Biochemist: The target is PTS sorbitol transporter subunit IIA from Lachnospiraceae: MKWNAVITETGSEVMGLLRASNQVDFRPNDRPTDLADYSVSYEGRPSEDLKKGDRIEIGSSSFRIVGLGANVNEKLQTRGTCTMNFSEKHTPATPDSIMLSGIGYPETCIKNGAKISVK

The starting binder is this nanobody, numbered sequentially: EVQLVESGGGVVQPGRSLRLSCAASGFTLSGNYMSWVRQAPGKGLEWIGDILKKGETYYNPSLKSLVTISRDDSTNTLYLQMNSLRAEDTAIYYCAKPVYSRGRLVMLWGKGTLVTVSS

Modelled complex:
Amino acid sequence: MKWNAVITETGSEVMGLLRASNQVDFRPNDRPTDLADYSVSYEGRPSEDLKKGDRIEIGSSSFRIVGLGANVNEKLQTRGTCTMNFSEKHTPATPDSIMLSGIGYPETCIKNGAKISVK
Amino acid sequence: EVQLVESGGGVVQPGRSLRLSCAASGFTLSGNYMSWVRQAPGKGLEWIGDILKKGETYYNPSLKSLVTISRDDSTNTLYLQMNSLRAEDTAIYYCAKPVYSRGRLVMLWGKGTLVTVSS
């Protein structure tokens, strides 16, 4: 399993950012951060690189990676951070963006206790 | 207006040390999370390290023994000390801060400063 994690905290600004930009920032809960209000904290860092075509399951929702920014894997393997973009667009919005497509509503599946998994 | 200006780059011989500066204007460094990142030719962005509002520092594990981040609140300047420079440290070096704007959390960074390590 490339990624087996659980959401431990959802920052107060996350849903507003998601509605405004279709993006959610994720960060590991194993170090302090000044950005907790703007991000989703998770426990369980990924062990392998992600690639286009991988499926990310969040809670009961499933998404496919349709685009992957050039810096995503470096950030995930060092800082543990990433940006998920739910706009359905394939072209990475930034070099750090994971572009996702799928049946589900990120506003409802992204919540404390939800599982993140990538096989 | 918020601005970040990196300086101190140049051509240096392998094994030497170099200190880079990031002059900040329009905000106070001591109240802000800040990062150093770099981009080698033909490569993606590589995270070097962070300094939190309270002054704690966190580094990319592969660089931790070679770099030190500090700041001088009286001059509003962030520093990156680099030691034992190698050819693979040739890159453009950037400082960056998060900016919340129009429903997005984005990283503002400067134009960068080029470091070339060559014999």

Structural biologist: Every structure and effect on binding here comes from computation, not from experiment.

Biochemist: Is binding lost with Y to W at position 58, in the binder's CDR2?

Structural biologist: No, it's predicted to be preserved. Both rings lie against the target's R31 and P32, so the larger one seems to add nothing. The starting sequence remains the working design.

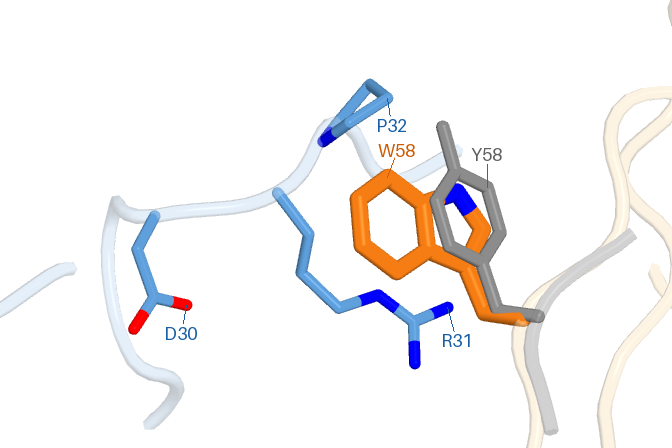
Y to W at binder position 58, with the old side chain gray, the new one orange, and target D30, R31 and P32 blue. Dashes in these pictures mark polar contacts in a single prediction; a bond that most other predictions lack is treated as absent in the text.

Biochemist: Is complex formation favoured or disfavoured by Y to P at position 100, in CDR3?

Structural biologist: Neither; predicted formation is about the same. Tyrosine touches the target's L17 and Y38, while proline makes no lasting contact, which suggests the tyrosine brings little net benefit. The binder keeps Y100.

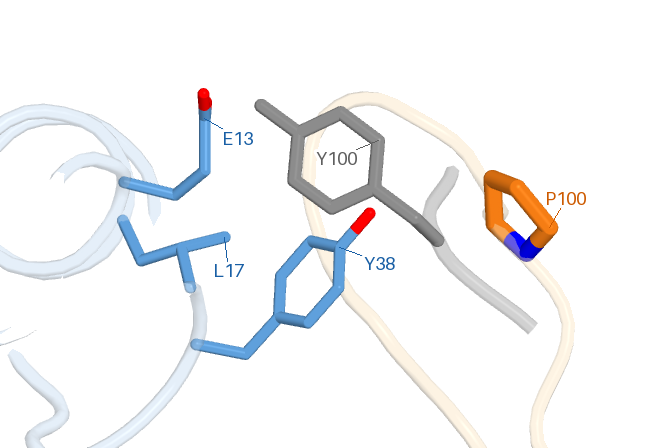
Y to P at binder position 100, with target E13, L17 and Y38.

Biochemist: Is L to Q at position 52, in CDR2, a gain or a loss for binding?

Structural biologist: A large predicted loss. Leucine rests against the target's P32 and D34; with glutamine, the binder cannot be reliably placed. That loop may need a nonpolar partner here, and leucine stays.

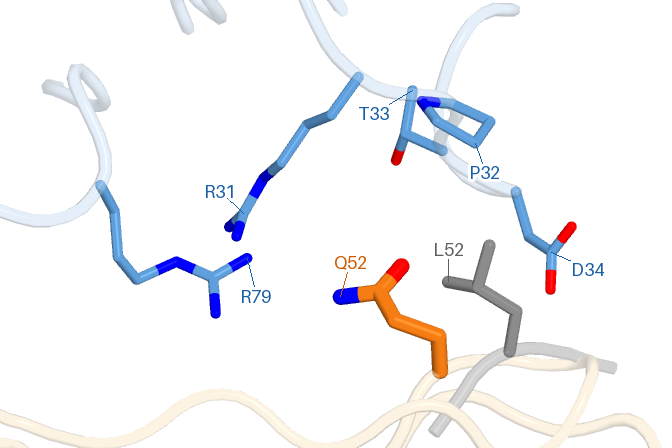
L to Q at binder position 52, with target R31, P32, T33, D34 and R79.

Biochemist: Does D to Y at position 50, in CDR2, reduce the binder's hold on the target?

Structural biologist: Yes, the predicted hold is greatly reduced. Aspartate forms salt bridges with the target's R31 and R79, and the variant has no dependable binding position. Tyrosine removes the charge and adds bulk, either of which could be responsible.

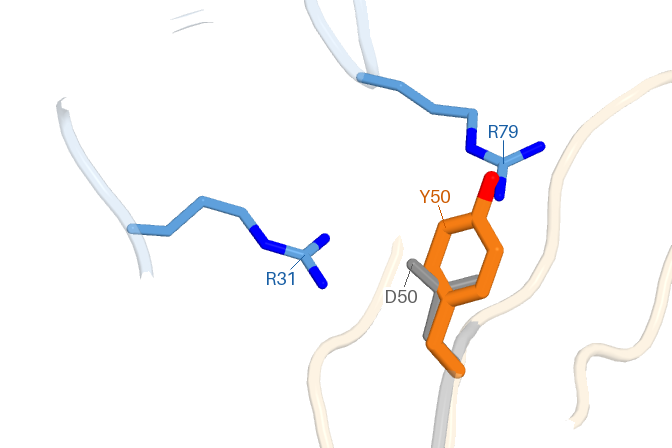
D to Y at binder position 50, laid onto the earlier design's pose, with target R31 and R79.

Biochemist: Were the binder to carry Y to W at position 100, how would it fare?

Structural biologist: Likely far worse than the working design. No convincing complex emerges. Perhaps tryptophan is too bulky for the space tyrosine occupies beside the target's L17 and Y38.

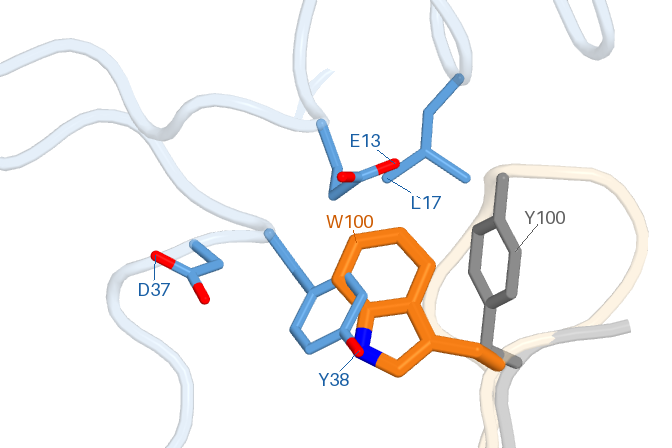
Y to W at binder position 100, laid onto the earlier design's pose, with target E13, L17, D37 and Y38.

Biochemist: Is binding lost with Y to K at position 58?

Structural biologist: Yes, predicted binding declines sharply, and the binder's placement becomes uncertain. A ring lying against the target's R31 and P32 gives way to a flexible, positive chain, which plausibly packs less well and repels that arginine.

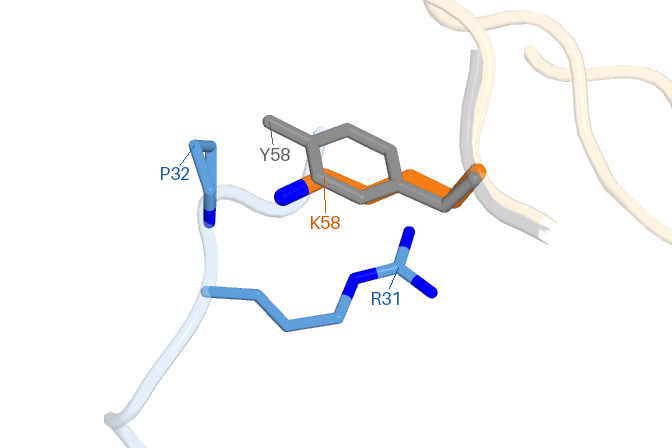
Y to K at binder position 58, laid onto the earlier design's pose, with target R31 and P32.

Biochemist: Is complex formation favoured or disfavoured by D to Q at position 50?

Structural biologist: Strongly disfavoured in the prediction, with no trustworthy bound arrangement. Glutamine is polar but cannot replace the salt bridges to the target's R31 and R79. Since it fails like the bulkier tyrosine, the missing charge is the likely common cause. The working design is still unchanged.

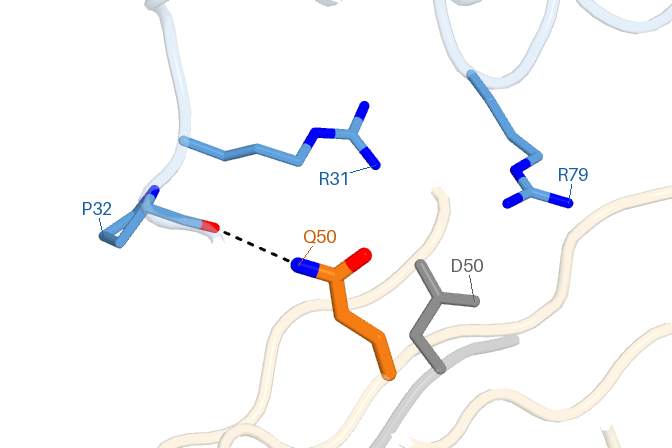
D to Q at binder position 50, with target R31, P32 and R79.

Biochemist: Is Y to V at position 100 a gain or a loss?

Structural biologist: A predicted gain, and V100 enters the working design. Valine keeps the contact with the target's Y38 and gives up the one with L17. A compact nonpolar side chain may fit more comfortably than tyrosine or tryptophan, while supplying a contact that proline lacks.

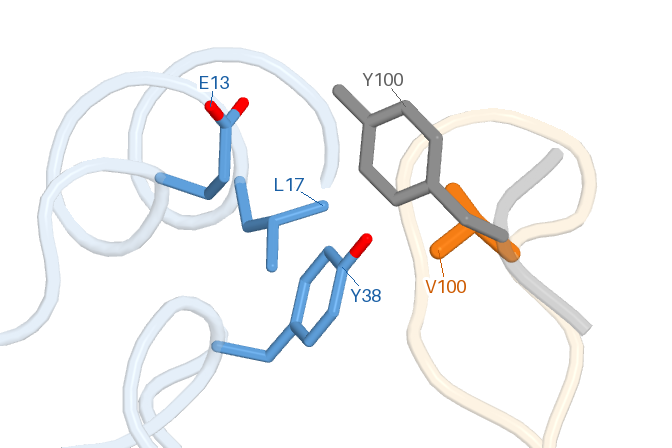
Y to V at binder position 100, with target E13, L17 and Y38.

Biochemist: With that valine in place, does Y to W at position 58 reduce the hold?

Structural biologist: No, the modelled hold is essentially unaffected. Either ring covers the target's R31 and P32, and tyrosine stays.

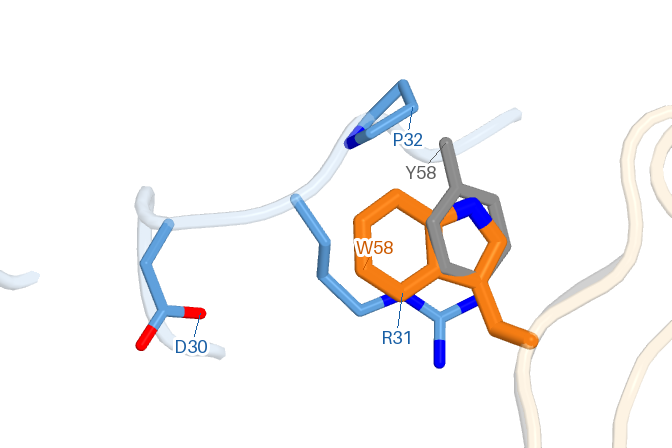
Y to W at binder position 58, with target D30, R31 and P32.

Biochemist: Were the binder to carry M to E at position 107, in CDR3, how would it fare?

Structural biologist: It's predicted to do better than the working design, and the substitution is kept. Methionine has no consistent contact with the target, whereas glutamate forms a salt bridge with its R79. That helix arginine already meets the binder's S35 and D50, and apparently benefits from another acidic partner.

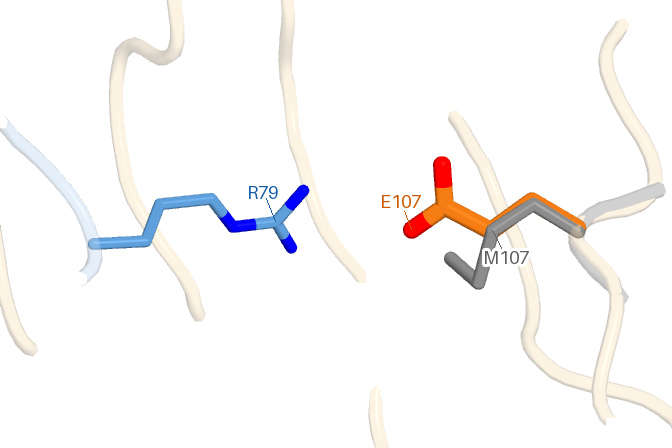
M to E at binder position 107, with target R79.

Biochemist: Is binding lost with R to Q at position 104, in CDR3?

Structural biologist: No, it's expected to be preserved. Both side chains touch the target's S21, so the positive charge seems dispensable. The binder's L105 also picks up a contact with the target's Y38, without evident benefit. Arginine stays.

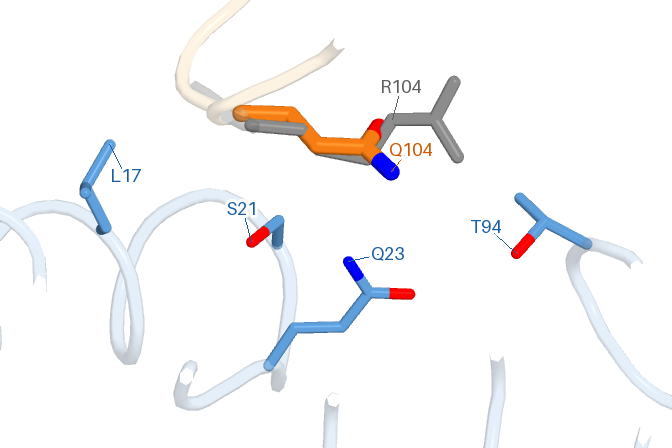
R to Q at binder position 104, with target L17, S21, Q23 and T94.

Biochemist: Now that the binder has E107, is complex formation favoured or disfavoured by D to Q at position 50?

Structural biologist: Strongly disfavoured again, by prediction, and the binder has no well-defined placement. Its E107 apparently cannot stand in for an aspartate that bridges both R31 and R79 of the target.

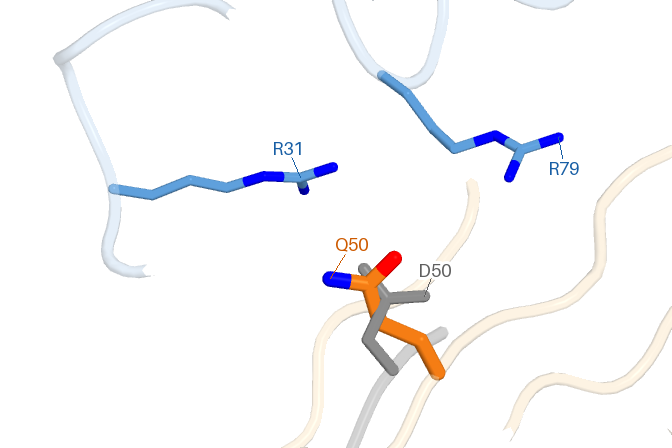
D to Q at binder position 50, with target R31 and R79.

Biochemist: Is K to H at position 53, in CDR2, a gain or a loss?

Structural biologist: A predicted loss, so lysine stays. Histidine retains the packing and backbone hydrogen bond with the target's D34 and even adds a hydrogen bond to it, so the contacts don't explain this step. Lysine's positive charge may help near that aspartate.

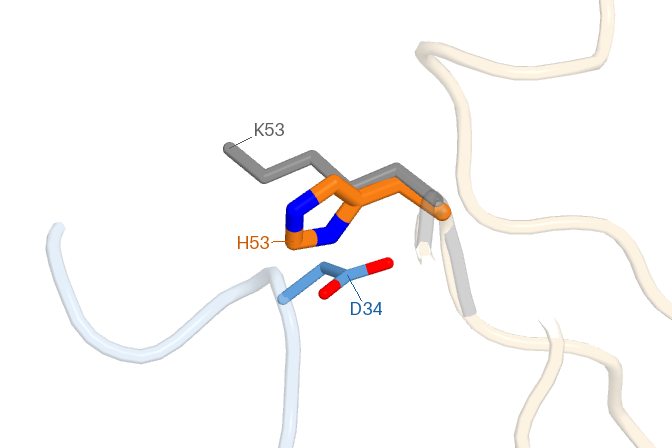
K to H at binder position 53, with target D34.

Biochemist: Does L to Y at position 105, in CDR3, reduce the hold?

Structural biologist: Yes, the computed hold is much weaker, and leucine stays. In the working design it touches the target's D25; tyrosine touches both D25 and L35. The added contact doesn't account for the loss, though a larger, rigid ring might be hard to accommodate.

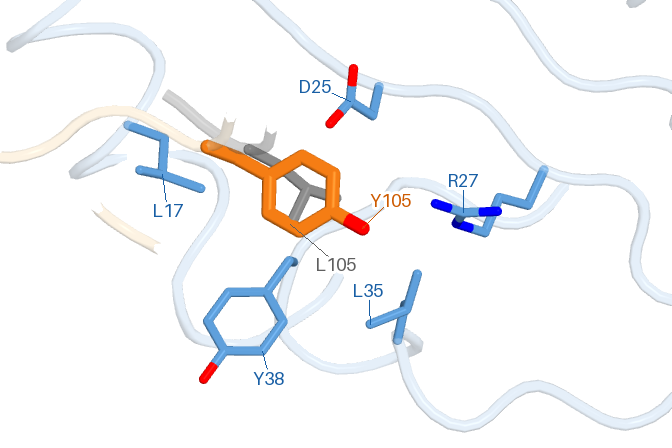
L to Y at binder position 105, with target L17, D25, R27, L35 and Y38.

Biochemist: Were the binder to carry Y to E at position 33, in CDR1, how would it fare?

Structural biologist: Better, according to the prediction, so E33 joins the working design. Tyrosine leans on the target's D34 and L35. Glutamate gives up L35 but forms salt bridges with the target's R27 and R31, and hydrogen bonds with T33 and the backbone of D34. It still lies against D34, bringing like charges together, but the new attractions seem to outweigh that.

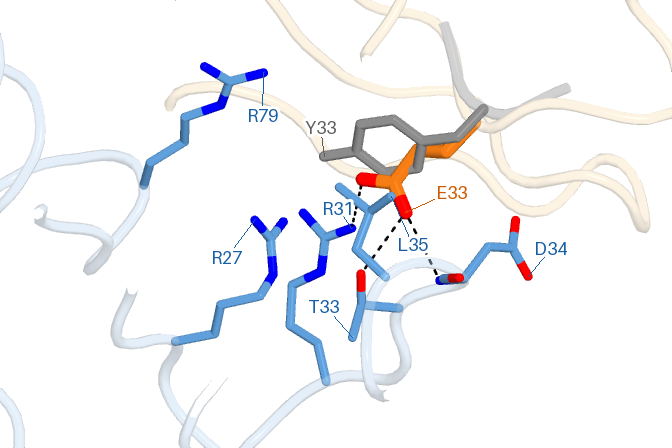
Y to E at binder position 33, with target R27, R31, T33, D34, L35 and R79.

Biochemist: Is binding lost with Y to V at position 58?

Structural biologist: Yes, predicted binding declines, so valine isn't kept. It still touches the target's R31 and P32, which also gain contacts from the binder's W47 and E56, respectively. However, the binder's E33 loses its salt bridge to that arginine. A broad ring may help hold the arginine in position.

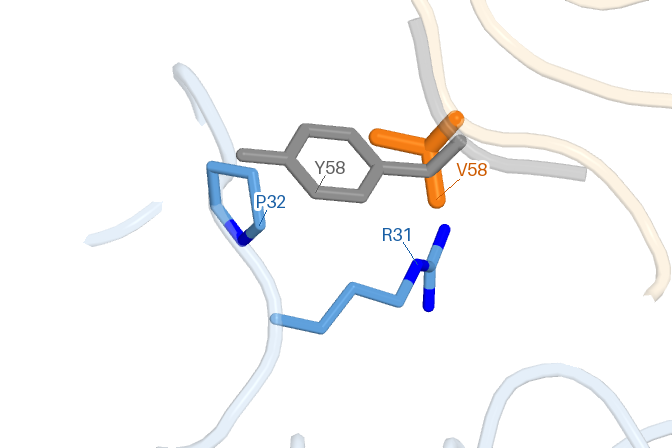
Y to V at binder position 58, with target R31 and P32.

Biochemist: With the binder's E33 present, is complex formation favoured or disfavoured by Y to W at position 58?

Structural biologist: Neither; modelled formation is about the same. Tryptophan again matches tyrosine's contacts with the target's R31 and P32, suggesting that either aromatic face serves. Tyrosine stays.

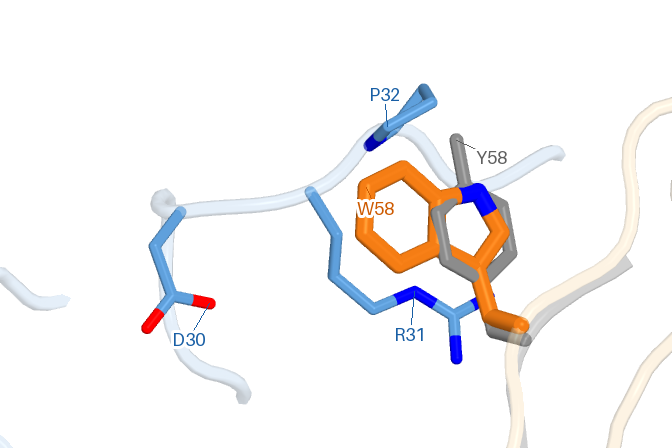
Y to W at binder position 58, with target D30, R31 and P32.

Biochemist: Which design is best overall?

Structural biologist: The one combining Y to V at position 100, M to E at position 107 and Y to E at position 33. It is predicted to bind far better than the start, with a confidently modelled interface. Its sequence is: EVQLVESGGGVVQPGRSLRLSCAASGFTLSGNEMSWVRQAPGKGLEWIGDILKKGETYYNPSLKSLVTISRDDSTNTLYLQMNSLRAEDTAIYYCAKPVVSRGRLVELWGKGTLVTVSS

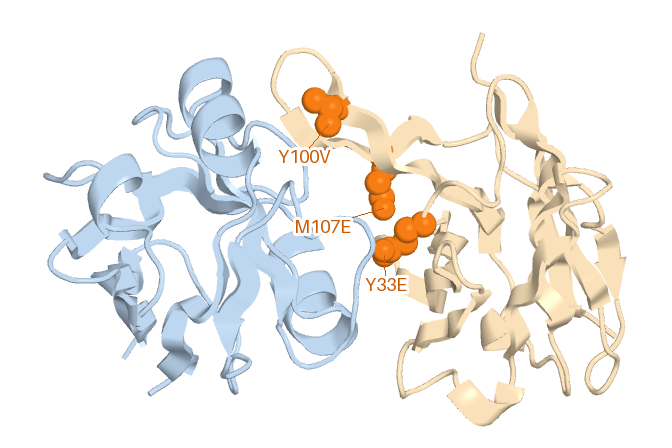
The whole final complex, with the target pale blue, the binder pale orange, and the side chains that differ from the start as orange spheres.

Biochemist: What does this target want from a binder?

Structural biologist: The predictions favour acidic side chains facing its arginines: binder D50 with target R31 and R79, binder E33 with target R27 and R31, and binder E107 with target R79.

Along the target's loop from R31 to D34, they favour a binder with leucine at 52, lysine over histidine at 53, and tyrosine or tryptophan at 58. In CDR3, they favour a compact valine at 100 against the target's Y38 and leucine at 105, while 104 accepts arginine or glutamine. The binder's framework residues L45, W47 and N60 meet the target's helical stretch from N71 to R79, though no step tests them.

The predictions argue against neutralising binder position 50, putting glutamine at 52, replacing the ring at 58 with lysine or valine, and adding bulk with tryptophan at 100 or tyrosine at 105. Extra contacts alone don't ensure better predicted binding; matching charge and size appears to matter more.